Scientist: The starting design is a minibinder against 6,7-dimethyl-8-ribityllumazine synthase from Methylocella silvestris.

Target: MAIPRRSLTELDQNAAGAHFLIVEARYYDSIGAMLLAGAKAALERARASHELVSVPGALEIPIAIEIATDQAKRAGAPFAGAVALGCVIRGETYHFEIVAAESARALMQLAVAHKLPLGNGILTVDTEAQAEERADPDRGDKGGDAARAAVALHCLARRAGALS

Starting binder: SNNEIITVKEAIEIIEEYMEYYKENGYYGVYTALEVYKEYLERNYPLDEKIKLKDFEAMLAFAILFGKQADDNDGDDKKKKKKKH

A model of the two together, with the target as the first chain:
Amino acid sequence: MAIPRRSLTELDQNAAGAHFLIVEARYYDSIGAMLLAGAKAALERARASHELVSVPGALEIPIAIEIATDQAKRAGAPFAGAVALGCVIRGETYHFEIVAAESARALMQLAVAHKLPLGNGILTVDTEAQAEERADPDRGDKGGDAARAAVALHCLARRAGALS
Amino acid sequence: SNNEIITVKEAIEIIEEYMEYYKENGYYGVYTALEVYKEYLERNYPLDEKIKLKDFEAMLAFAILFGKQADDNDGDDKKKKKKKH
């Protein structure tokens, strides 16, 4: 039977004491700042802490997550989950479809392979205006949504483990 | 334990049903996330291997949530819905 679906605002957001990884691509600095502001605010509301890693572009996000999560596991302090933040805007000279498809696919592969709670805040838009609408914490707040998803997935993973 | 089980073959068949549904409804991000999970199962397990139903359901829910975020983040209106005549 189908798994119940709920909005991100209806999912468990209590992650007190949990430590999350944020990996951001700041190719578009203004958009990146808005995404990051939203994500930080959402983690603060969840009572979680975070560590920030910045990379040049969306294609670098998946490997940065893998490196950072592996390092944290070896140090005995694994992350509760991760938040990917970035923006890809369609243009004639950019390989938009490749960047968007490869980063999304790599993120999902990483999350499945490591069972990593992972929120996806990588925007793939046609215009800067669309990116601004989605990134602005007072409008689309997709950075906040990504963090809320990571928190919700972390809580789901904890409940599944506690019930087994 | 009294947990229900599912074979990897059965899990893949269910994933394929969800993939068809989301593709037909224009959720290409969800389609892609489900495809990745399906490929992971195919690559890592024999088809007759048994896994816990709860673990499969959790991963299925995760793939759908992750894929919906990708769709929500996508500004390409031509991908959001297909019209059929």

How does it sit?

Colleague: Binder helix 2 rests V36 and Y40 along the target's R105 to A113 stretch, while E35 and E39 form salt bridges with target R105. Helix 3 sets F62 and F66 against target M108, then Q69, N73 and the loop residue G75 hydrogen-bond along the target's N120 to T124 backbone. All structures and effects here come from comparing computed models of the interface, not from measurement.

Scientist: What does L65F+Q69L+N73M do?

Colleague: It is predicted to impair binding greatly. F65 adds contact with target A149, but L69 and M73 cannot make the side-chain hydrogen bonds that tied Q69 and N73 to the target backbone at N120, I122 and D145. Packing probably cannot replace them, though no single mutation can be blamed.

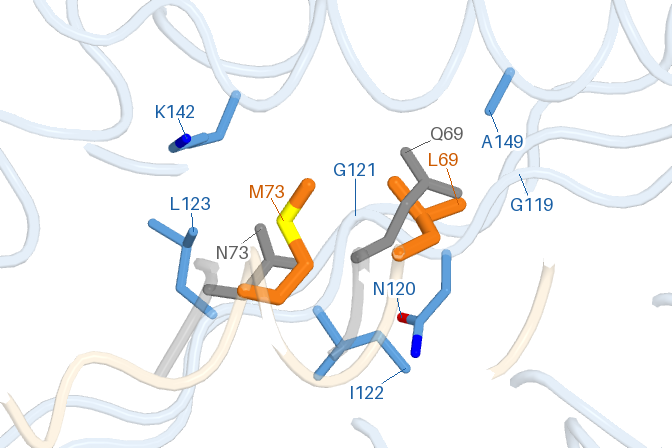
N73M and Q69L near target N120, I122 and K142, with old side chains gray, new ones orange and target residues blue. Dashes in these pictures mark polar contacts in a single prediction; the text follows the consensus of the predictions, so the two can differ.

Scientist: And Y37V+Y40V+N73L?

Colleague: This candidate underperforms badly in silico. Binder Y40 lay against target V112 and A113, and N73 bonded to the strand. Removing both may weaken two separate anchors, but the new placement is too uncertain to interpret.

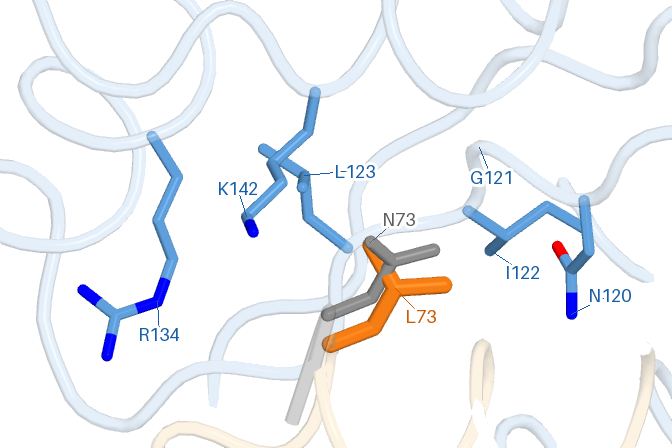
N73L beside target N120, I122 and L123.

Scientist: What about N73D alone?

Colleague: It is expected to hurt. D73 forms a salt bridge with target K142, but the strand bonds vanish and the binder shifts. Aspartate lacks asparagine's side-chain hydrogen-bond donor, which this stretch of backbone seems to need.

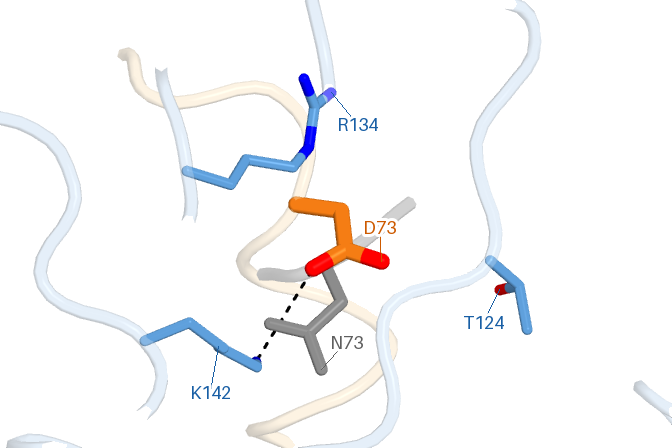
N73D near target T124, R134 and K142, with the old binder laid onto the new pose.

Scientist: How does Y22K+E35M+Q69E fare?

Colleague: Far below the baseline in silico. M35 gives up the salt bridge to target R105, and K22 has no lasting contact. E69 keeps the bond to target N120 but loses the one to D145, an acidic residue that may repel it. Either loss could contribute.

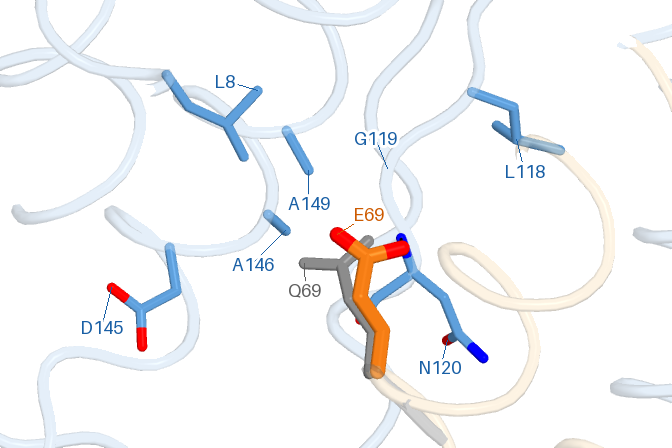
Q69E among target G119, N120 and D145.

Scientist: What comes of A70T?

Colleague: It is predicted to improve binding and becomes the baseline. Alanine only grazed target N120, whereas threonine hydrogen-bonds to it. A small hydroxyl-bearing side chain apparently extends the polar network beside binder Q69 and N73.

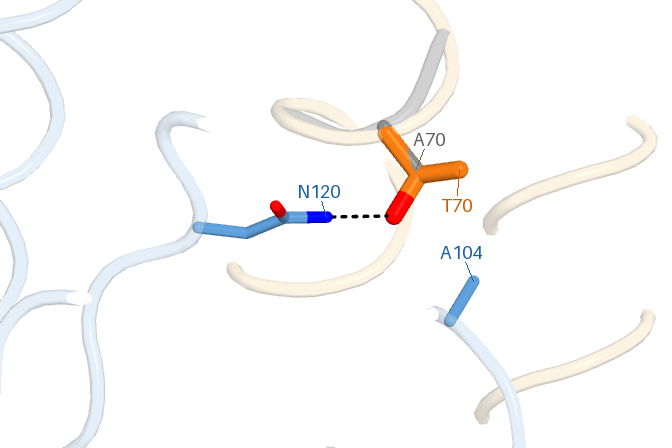
A70T beside target A104 and N120.

Scientist: And T32Y+L65F+D77Y?

Colleague: That is predicted to be very harmful. F65 reaches target L8 and Y77 meets target F96 and D126, while Y32 finds no partner. Meanwhile, binder Q69 loses its bond to target D145, and binder D76 its salt bridge to target R90. The added bulk may disturb these polar contacts.

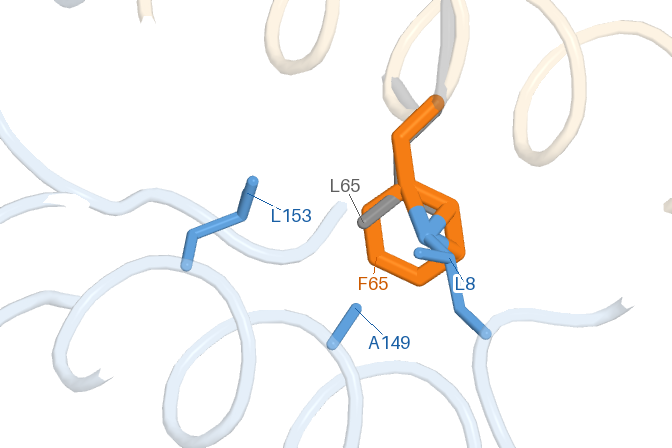
L65F among target L8, A149 and L153.

Scientist: What happens with D55E+T70N+D72W?

Colleague: It underperforms in silico. E55 gains a salt bridge to target K115, but N70 loses threonine's hydrogen bond to target N120, and W72 merely brushes target K142. The lost bond is a plausible cause, though the mutations are not separated.

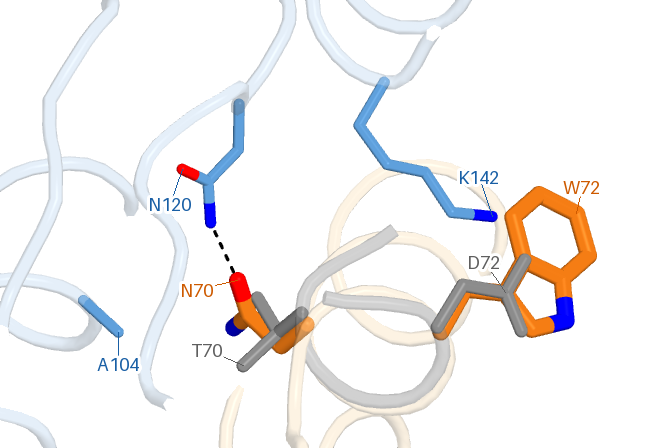
D72W and T70N near target A104, N120 and K142.

Scientist: How about V36F+I64Y+G75N?

Colleague: Binding is predicted to suffer heavily. Y64 reaches target R5, and N75 bonds to target D126, Q130 and R134. However, F36 loses valine's contact with target Q109, and binder E35 loses its salt bridge, suggesting that helix 2 sits less well.

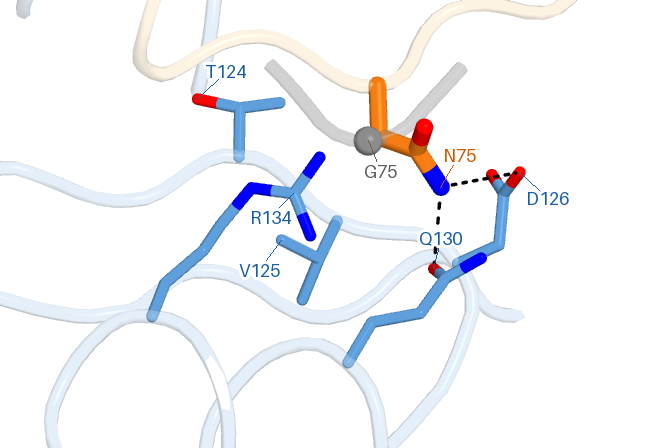
G75N near target T124, D126, Q130 and R134.

Scientist: What does V36Y do by itself?

Colleague: It is expected to hurt. Like phenylalanine, tyrosine touches target R105 and M108 but not Q109, and now both binder E35 and E39 lose their salt bridges to R105. An aromatic ring is probably too large between these helices.

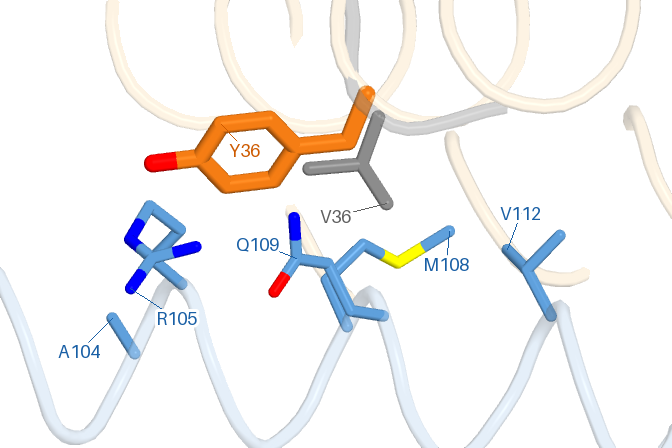
V36Y against target R105, M108 and Q109.

Scientist: And E10K+Y18E+F62Q?

Colleague: This candidate outperforms the baseline in silico, so all three mutations carry forward. E18 forms a salt bridge with target R5, while K10 stays clear of the target. Q62 gives up phenylalanine's contact with target M108, but still touches A111 and L153 and bonds to the L118 backbone. That site looks hydrophobic yet offers a polar partner. Either new interaction could explain the gain.

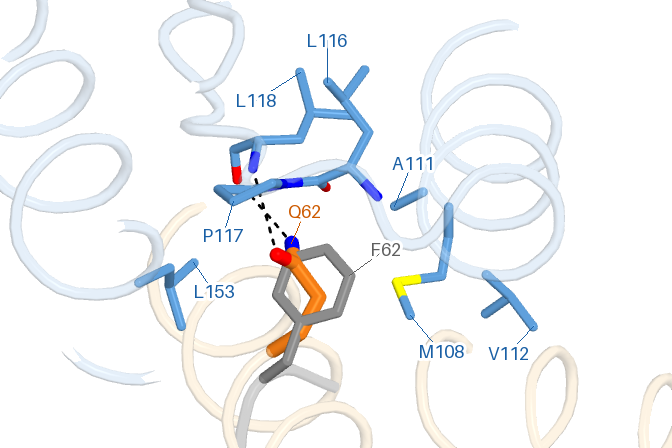
F62Q among target M108, A111, L118 and L153.

Scientist: What about N2M+L60F+D77V?

Colleague: It is predicted to be harmless, with no gain, so the baseline stays. M2 still touches target L163 but loses the hydrogen bond to it. Binder positions 60 and 77 go from marginal contact to none that lasts, so they probably contribute little.

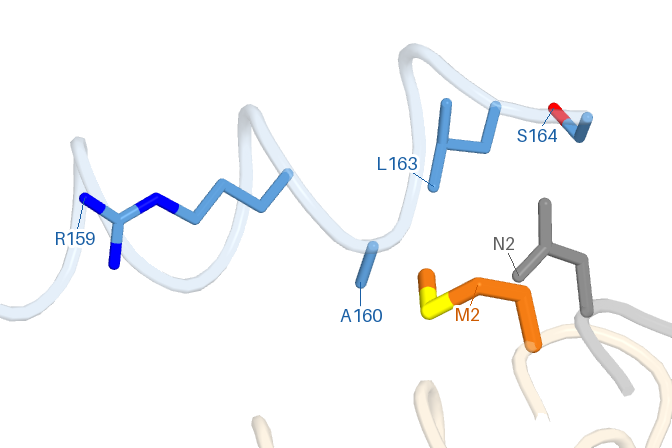
N2M near target L163 and S164.

Scientist: And L65V?

Colleague: Predicted binding is essentially unchanged, and leucine stays. The shorter valine loses target L8 and A149 but keeps L153, which may be enough at this position.

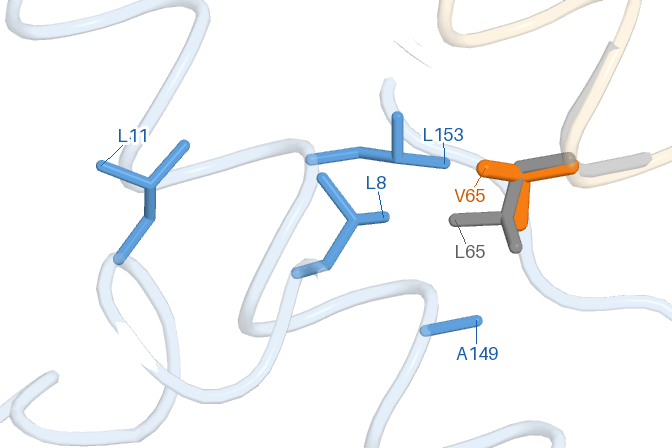
L65V near target L8, A149 and L153.

Scientist: What does A58D+A61V+D74S bring?

Colleague: It is expected to help and becomes the baseline. D58 and V61 both pack against target L156, which the alanines scarcely reached, and the S74 backbone bonds to target R134. Binder K54 and Q62 also gain bonds to the target backbone at L156 and L116, respectively. Helix 3 seems to fit more closely, although the credit cannot be divided.

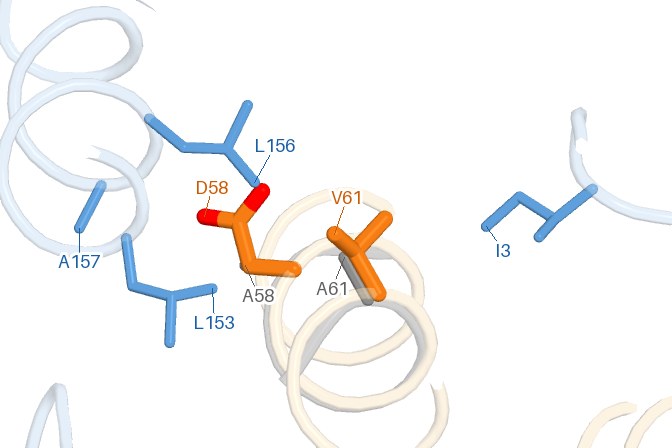
A61V and A58D near target L153 and L156.

Scientist: How does V61L compare?

Colleague: It comes out level in silico, so valine stays. Leucine trades firm contact with target L156 for glancing contacts with it and with R6, L8 and L11. The extra length appears to add nothing.

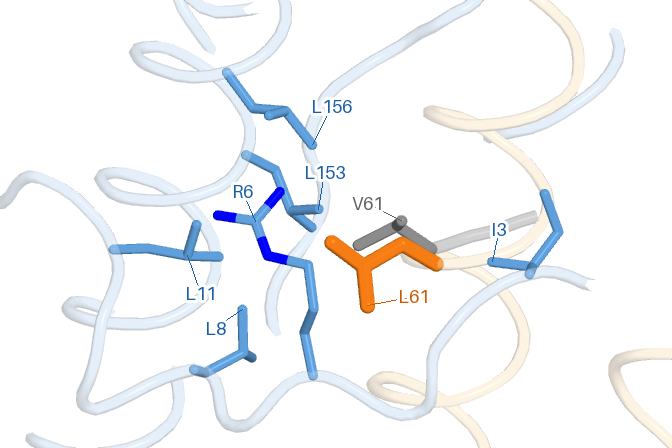
V61L among target R6, L8, L11 and L156.

Scientist: And G75P?

Colleague: That is predicted to be neutral, and glycine stays. Proline, which has no backbone NH, loses the bonds to target T124 and Q130 and leans on V125 instead. That packing may compensate, or those bonds may matter little.

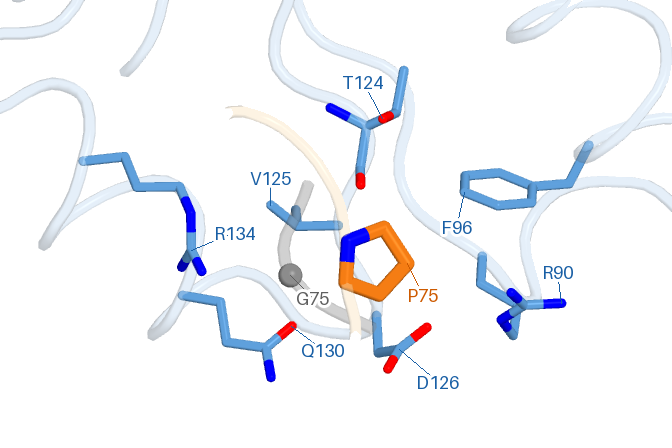
G75P near target T124, V125 and Q130.

Scientist: Which design is best overall?

Colleague: The one carrying E10K+Y18E+A58D+A61V+F62Q+A70T+D74S. It far outperforms the start in silico, with a confidently predicted interface.

Final binder: SNNEIITVKKAIEIIEEEMEYYKENGYYGVYTALEVYKEYLERNYPLDEKIKLKDFEDMLVQAILFGKQTDDNSGDDKKKKKKKH

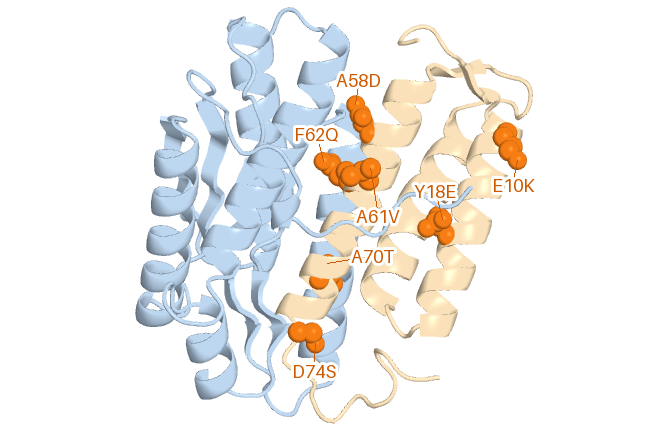
The whole final complex, with the target pale blue, the binder pale orange and side chains that differ from the start as orange spheres.

Scientist: So what does this target want from a binder?

Colleague: The predictions favor polar side chains along the target's strand: binder Q69 and N73 bonding to backbone, and T70 bonding to N120. Beside these, they favor hydrophobic cover for target M108 and V112, which the best design supplies through a compact V36, with F66 and Y40. Binder E35 and E39 give target R105 acidic partners.

Binder E18, Q62, D58, V61 and S74 are favored too, though only as parts of combinations. Positions 61 and 65 tolerate either valine or leucine, and 75 tolerates proline.

The clearest things to avoid are tyrosine at binder position 36 and aspartate at 73. Combinations with phenylalanine at 36 or 65, or with hydrophobic replacements for Q69 or N73, also fare poorly. Here, new contacts generally do not pay in the predictions when they cost the side-chain bonds to the target's strand or the salt bridges to its R105.